The surface this binder covers is a broad patch of aromatic and aliphatic side chains, laid out mostly along helices and bordered by strands, loops and lysines. It belongs to the fungal-type protein kinase domain-containing protein of Mucor circinelloides f. lusitanicus. The binder is a helical miniprotein of 76 residues.

Target sequence: MLHAVAHKFIHADIEFFKKLKVCFVHAHQNQIRLWTFSLVGRHLYALTRVGSTIIPTCYSDTFKDDFKHFSHLFWRIKMLTEIANDSLKEIERSHEEARAAASVDVLPRLDDFLIDGVEVKLSSRVTNVEDIFVSSSPVLPDSSSL

Starting binder: MSDELYRELLQEQIDQLIEQLEKQNPFLRDTPEYREAAERLRKVLADPGSSKEERDKAMKALEDVIIKAFEEAAKQ

The predicted pose of the binder on its target:
């Protein structure tokens, strides 16, 4: 999702793009965790756990309370996605303004801030941390081609 | 169009949450009221003409139906 937005709106202002947080669900056994993924700097991503729950499996005296935790994630996805949609609108507008103002060949590109092939892989060990920052050594562009 | 990306993101994550609930609770897939509420939510999320209020209402309706389905299953 994050990289798809960057490629679609390639000339958007990087500061608007940094505000975009894409939520996703990660399930392991009977646990569900809600994460956000964002670009926070050049070749630097943040992966943040925003909530977790155990999936309810039986009706008991505590079911309504247990289901409230599950329901909270359900509504939190909607809230985070609405915030992300507001960010998408800013990103889209910034891209269109940049295209209208100048030749596309001279405009900055969002893909210059990305790490190619970045994938989020979660294990049981990483699910115990609140924030994970993802970075790799930058590949310097070949300046001799200029 | 940012609205299509928003709808895709919301739909994917809501579908994931629902699929995990059904995986842990297979009886829900055989519960007619649950299936109707889940299908209605899916249709509302896929409809580009749906409002925020329509989506909220469909989500609340599914929530209430899930509670009722667990309650009814416990009577057996």
């Amino acid at each position: 999702m994050l990289h798809a937005v960057a490629h679609k709106f390639i000339h958007a202002d990087i500061e608007f793009f940094k505000k975009l947080k894409v939520c996703f669900v990660h399930a392991h056994q009977n646990q569900i965790r809600l994460w956000t993924f964002s670009l926070v700097g050049r070749h630097l991503y943040a992966l943040t756990r925003v909530g977790s729950t155990i999936i309810p499996t039986c009706y008991s005296d505590t079911f309504k309370d247990d289901f409230k935790h599950f329901s909270h994630l359900f509504w939190r996805i909607k809230m985070l996605t609405e915030i992300a949609n507001d960010s998408l609108k800013e990103i889209e507008r910034s891209h269109e303004e940049a295209r209208a103002a100048a030749s596309v060949d001279v405009l900055p590109r969002l893909d210059d801030f990305l790490i190619d092939g970045v994938e989020v892989k979660l294990s049981s060990r990483v699910t115990n941390v609140e924030d994970i920052f993802v970075s790799s050594s930058p590949v310097l562009p070949d300046s001799s081609s200029l | 169009m940012s609205d299509e990306l928003y709808r895709e993101l919301l739909q994917e994550q809501i579908d994931q949450l629902i699929e995990q609930l059904e995986k842990q609770n297979p009886f829900l897939r055989d519960t007619p009221e649950y299936r109707e509420a889940a299908e209605r939510l899916r249709k509302v999320l896929a409809d580009p003409g749906s409002s925020k209020e329509e989506r909220d209402k469909a989500m609340k309706a599914l929530e209430d139906v899930i509670i009722k389905a667990f309650e009814e299953a416990a009577k057996q």

All structures here are computed, so every effect on binding is a prediction rather than a measurement. Each candidate makes one edit to the template, the best binder so far.

## Candidate 1

Problem: Before Leu41 to Val goes on the order sheet, is it predicted to hurt binding?

Solution: No, it helps, and Val41 joins the template. Both side chains reach from helix 3 to target Phe74, but binder Ile18 now meets that ring too, and binder Leu17 reaches target Leu73. The smaller residue may let helix 1 settle closer.

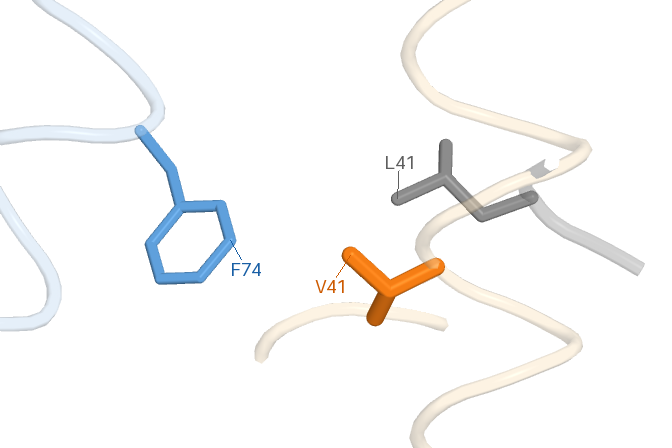
Leu41 to Val beside target Phe74, with the old side chain gray, the new orange and the target blue. Dashes in these pictures mark polar contacts in a single prediction; the text follows the consensus of the predictions, so the two can differ.

## Candidate 2

Problem: Is Arg55 to Tyr a predicted upgrade over the template?

Solution: No, it's a sideways move, so Arg55 stays. Tyrosine removes a helix 4 positive charge near target Lys78 and hydrogen-bonds to target Ser71. However, binder Glu63 loses its bond to that serine, perhaps cancelling the gain.

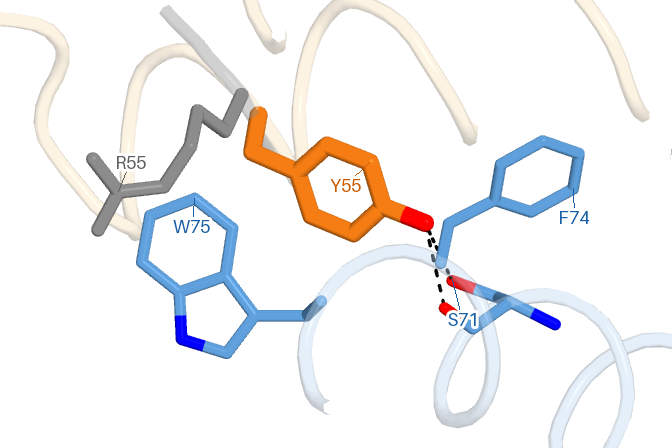
Arg55 to Tyr with target Ser71, Phe74 and Trp75, the old binder overlaid on the new pose.

## Candidate 3

Problem: Does the Gln13 to Asn variant lose predicted affinity?

Solution: No, it is about preserved, and the template stands. This helix 1 residue shifts its hydrogen bond from the backbone of target Val25 to that of Cys23, still touching target Ile77. Either amide seems to suit the strand.

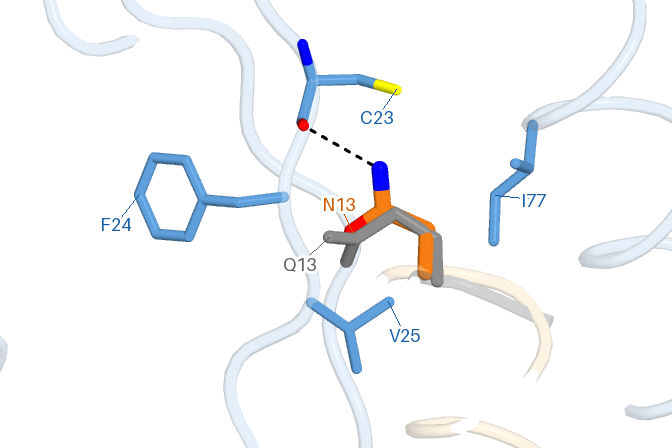
Gln13 to Asn with target Cys23, Phe24, Val25 and Ile77.

## Candidate 4

Problem: If you try Leu45 to Gln, what outcome do you anticipate?

Solution: A decline in predicted binding. Leucine in helix 3 rests against target Phe74, and its backbone hydrogen-bonds to target Lys78. Glutamine holds no lasting contact, probably being too polar for the ring.

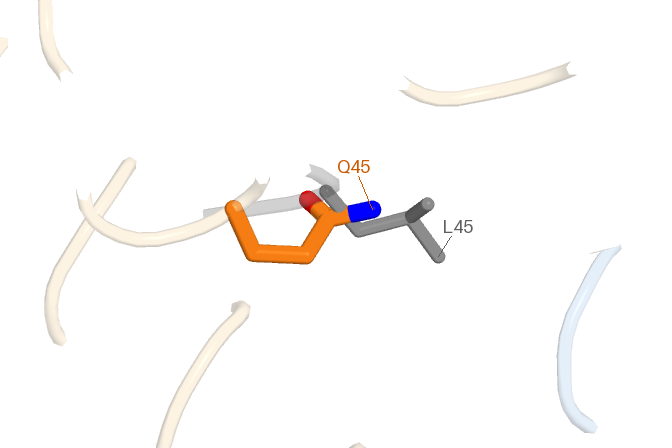
Leu45 to Gln, the old binder overlaid on the new pose, with no target residue near enough to draw.

## Candidate 5

Problem: Should you expect Gln20 to His to hurt binding?

Solution: No, the prediction is essentially neutral, and Gln20 stays. Both side chains lie against target Ala27 and Ile32, so histidine appears to do the same job in helix 1.

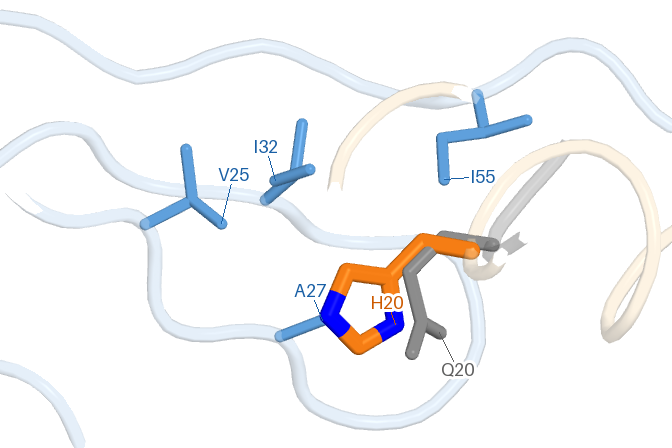
Gln20 to His with target Val25, Ala27, Ile32 and Ile55.

## Candidate 6

Problem: Is Ile67 to Val an upgrade for modelled binding?

Solution: No, it comes out level and is not kept. Valine still reaches target Phe63 and Lys64 from helix 4, suggesting that isoleucine's extra carbon adds little.

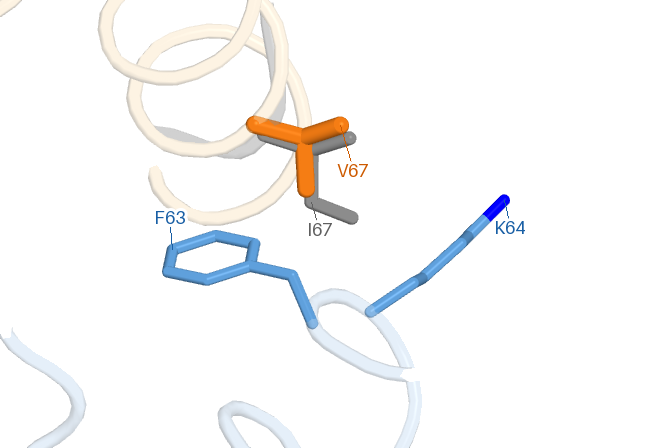
Ile67 to Val with target Phe63 and Lys64.

## Candidate 7

Problem: Does Leu17 to Asn cost predicted affinity?

Solution: Yes, a great deal. Leucine in helix 1 nestles among target Val25, Ile32, Phe70, Leu73, Phe74 and Ile77. Asparagine reaches only Phe70, Phe74 and Ile77, and likely pays for burying a polar amide in an oily pocket.

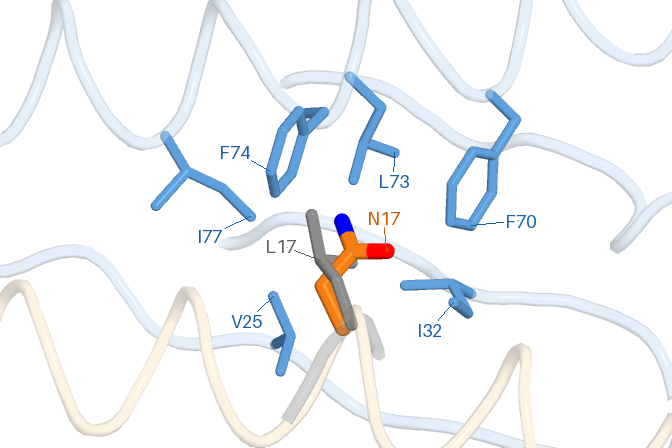
Leu17 to Asn with target Val25, Ile32, Phe70, Leu73, Phe74 and Ile77.

## Candidate 8

Problem: What do you anticipate from Asp3 to His?

Solution: Essentially no predicted change, so Asp3 remains. Near the start of helix 1, aspartate only grazes target Asn85 and Lys89, and histidine finds no stable partner. There seems little to lose in this template.

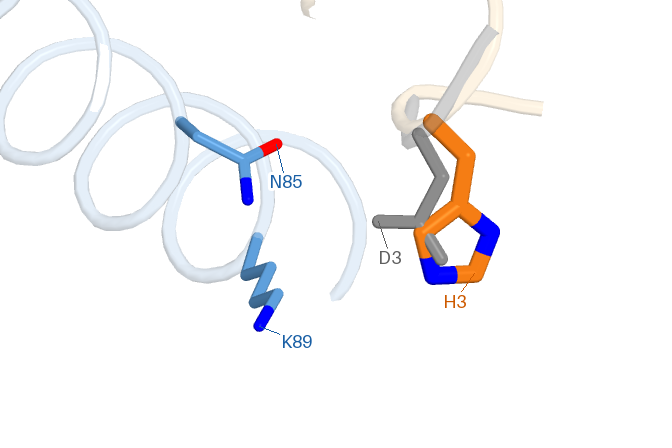
Asp3 to His with target Asn85 and Lys89.

## Candidate 9

Problem: Before you order Leu21 to Val, does it hurt binding?

Solution: Yes, predicted binding suffers badly. Leucine in helix 1 touches target Phe67 and Phe70; valine keeps Phe70 but trades Phe67 for target Ile55. Binder Leu10 and Leu17 also lose contacts, suggesting that the shorter side chain unsettles packing along the helix.

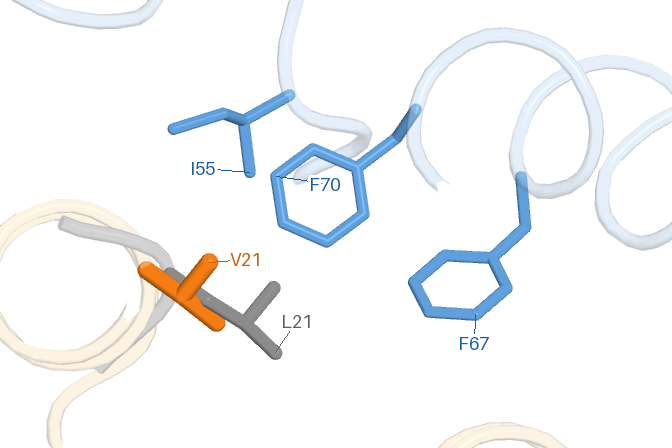
Leu21 to Val with target Ile55, Phe67 and Phe70.

## Candidate 10

Problem: Is Gln13 to Lys an upgrade over the template?

Solution: No, it's a predicted downgrade. Lysine touches target Val25 and Ile77 but gives up glutamine's hydrogen bond to the Val25 backbone. A charge probably fits this partly nonpolar spot less well than an amide.

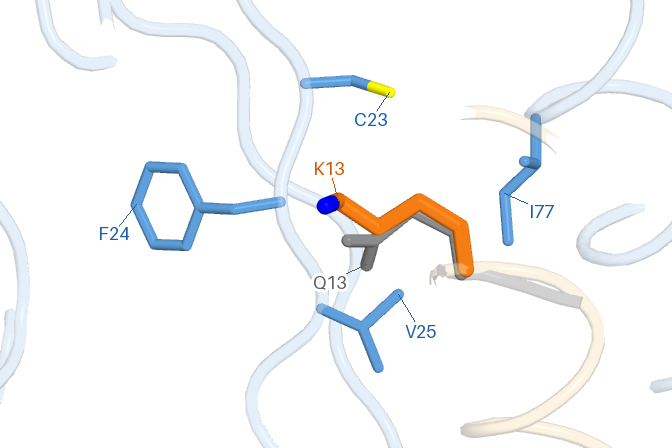
Gln13 to Lys with target Cys23, Phe24, Val25 and Ile77.

## Candidate 11

Problem: Does changing binder Phe70 to Tyr lose affinity?

Solution: No, computed affinity holds, and the template is unchanged. The helix 4 ring keeps target Cys58 and Tyr59 but leaves Thr57 and Phe63. Binder Gln24 moves its hydrogen bond from target Gln29 to Thr57, possibly compensating.

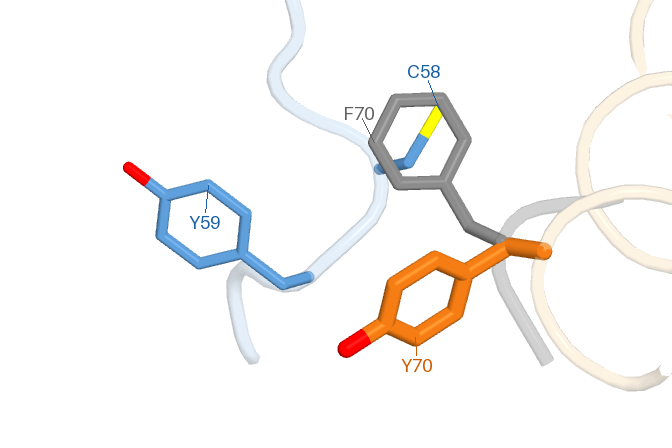
Binder Phe70 to Tyr with target Cys58 and Tyr59, the old binder overlaid on the new pose.

## Candidate 12

Problem: If you try Gln13 to Tyr, what do you expect?

Solution: A steep decline in predicted binding. Tyrosine keeps target Phe24 and Ile77 and switches the backbone hydrogen bond from target Val25 to Cys23. Asparagine makes that switch harmlessly, so the ring's bulk is the likelier problem; binder Leu17 also loses target Phe70.

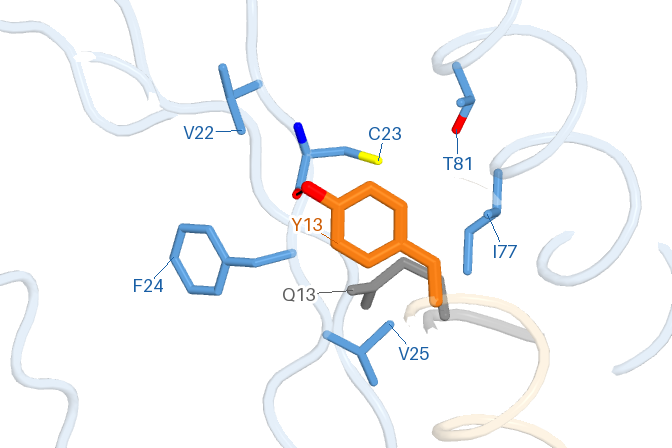
Gln13 to Tyr with target Cys23, Phe24, Val25 and Ile77.

## Candidate 13

Problem: Would Leu17 to His hurt binding?

Solution: Yes, modelled binding suffers. Histidine retains the pocket contacts except target Val25 and adds a hydrogen bond to the backbone of target Phe70. It seems to fill the space better than asparagine while remaining too polar.

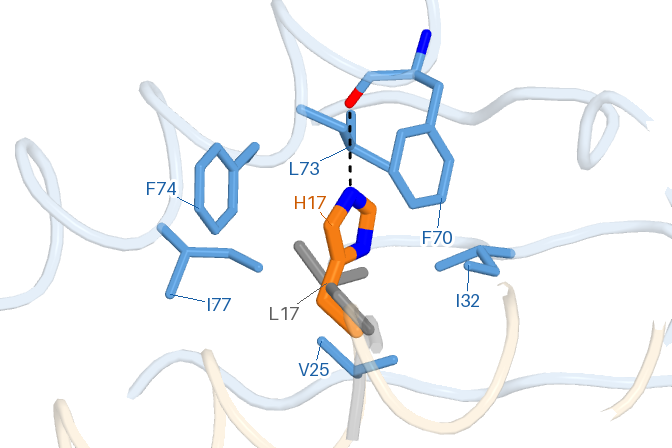
Leu17 to His with target Val25, Ile32, Phe70, Leu73, Phe74 and Ile77.

## Candidate 14

Problem: Is Glu63 to Gln an upgrade?

Solution: No, it's a computed downgrade. Glutamate in helix 4 forms a salt bridge with target Lys68 and a hydrogen bond with target Ser71. Neutral glutamine loses both, and its new bond to target Trp75 apparently cannot compensate.

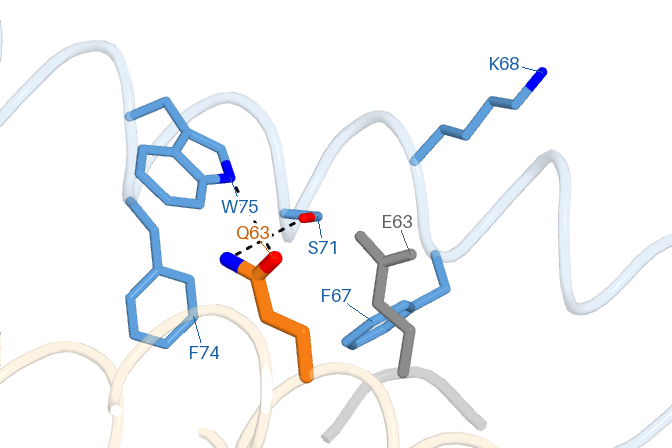
Glu63 to Gln with target Phe67, Lys68, Ser71 and Trp75.

## Candidate 15

Problem: Does the Leu5 to Tyr variant lose affinity?

Solution: No, predicted affinity is preserved, and Leu5 stays. Tyrosine keeps target Met1 and adds Leu88, but extra contact at this end of helix 1 seems to count for little.

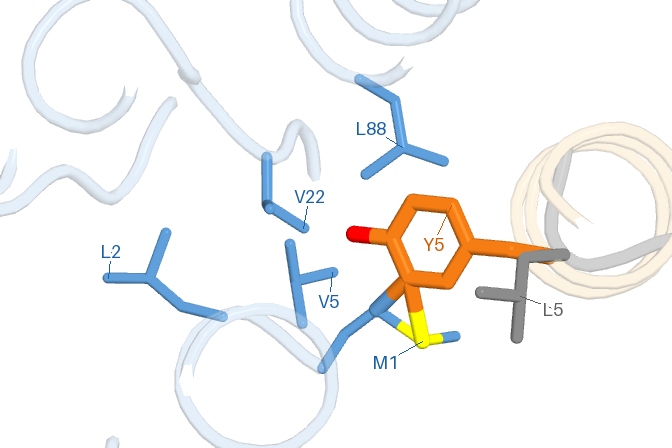
Leu5 to Tyr with target residues including Met1 and Leu88.

## Candidate 16

Problem: What outcome do you anticipate for Tyr6 to Ala?

Solution: A predicted improvement, and Ala6 joins the template. Tyrosine in helix 1 hydrogen-bonds to target Lys78 and touches Thr81, Glu82 and Asn85; alanine keeps only Asn85. Binder Asp3, however, gains a hydrogen bond to target Asn85 and a salt bridge to Lys89. Removing the ring may let the helix end draw closer.

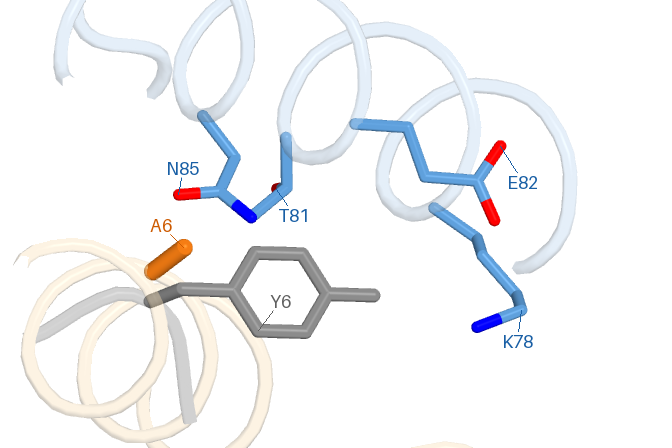
Tyr6 to Ala with target Lys78, Thr81, Glu82 and Asn85.

## Candidate 17

Problem: Before Glu63 to Ala goes on the order sheet, does it hurt binding?

Solution: Yes, predicted binding weakens. Alanine touches only target Phe67, giving up the bonds to target Lys68 and Ser71. Together with the glutamine result, this suggests that the negative charge matters.

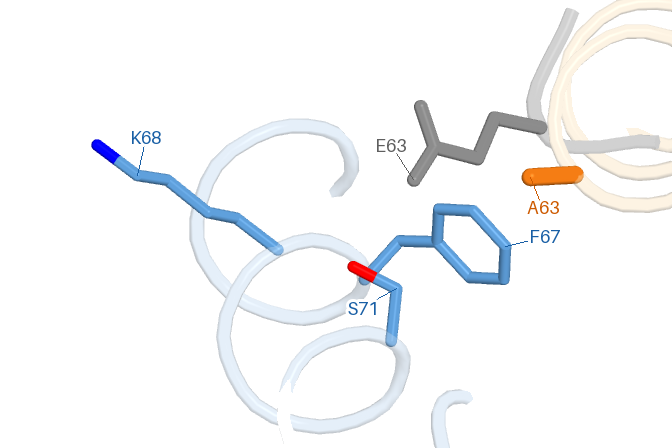
Glu63 to Ala with target Phe67, Lys68 and Ser71.

## Candidate 18

Problem: Is Leu9 to Ile an upgrade over the template?

Solution: No, the prediction is a sideways move, and Leu9 stays. Isoleucine in helix 1 keeps target Met1 but loses Val22, a contact that appears dispensable.

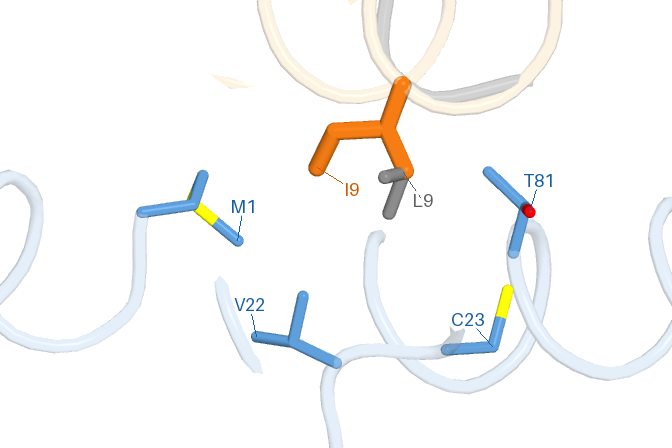
Leu9 to Ile with target Met1, Val22, Cys23 and Thr81.

## What the target wants

The best design carries Leu41 to Val and Tyr6 to Ala, and is predicted to bind better than the start, with a confidently modelled interface.

Final binder: MSDELARELLQEQIDQLIEQLEKQNPFLRDTPEYREAAERVRKVLADPGSSKEERDKAMKALEDVIIKAFEEAAKQ

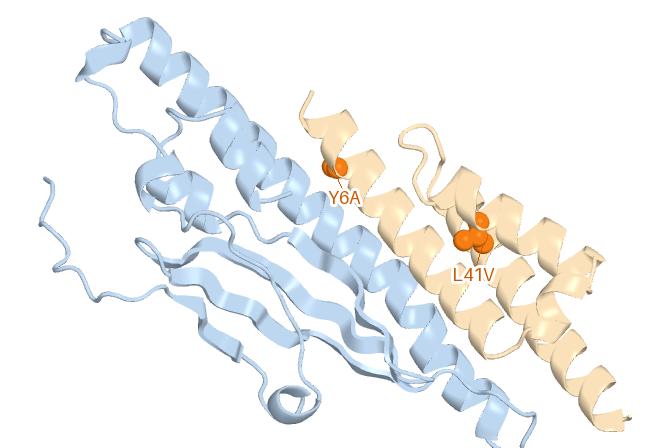
The final complex, target pale blue and binder pale orange, with the changed side chains as orange spheres.

The predictions favor leucines at binder positions 17, 21 and 45, covering the hydrophobic patch around target Phe70 and Phe74. They also favor a neutral amide at binder position 13, bonding to the target's strand backbone, and glutamate at 63, facing target Lys68 and Ser71. Smaller side chains do better at binder positions 6 and 41, apparently by letting other residues engage.

The edits tried at binder positions 3, 5, 9, 20, 55, 67 and 70 make little computed difference. The predictions argue against polar residues at 17 or 45, shortening 21 to valine, lysine or a bulky ring at 13, and removing the charge at 63.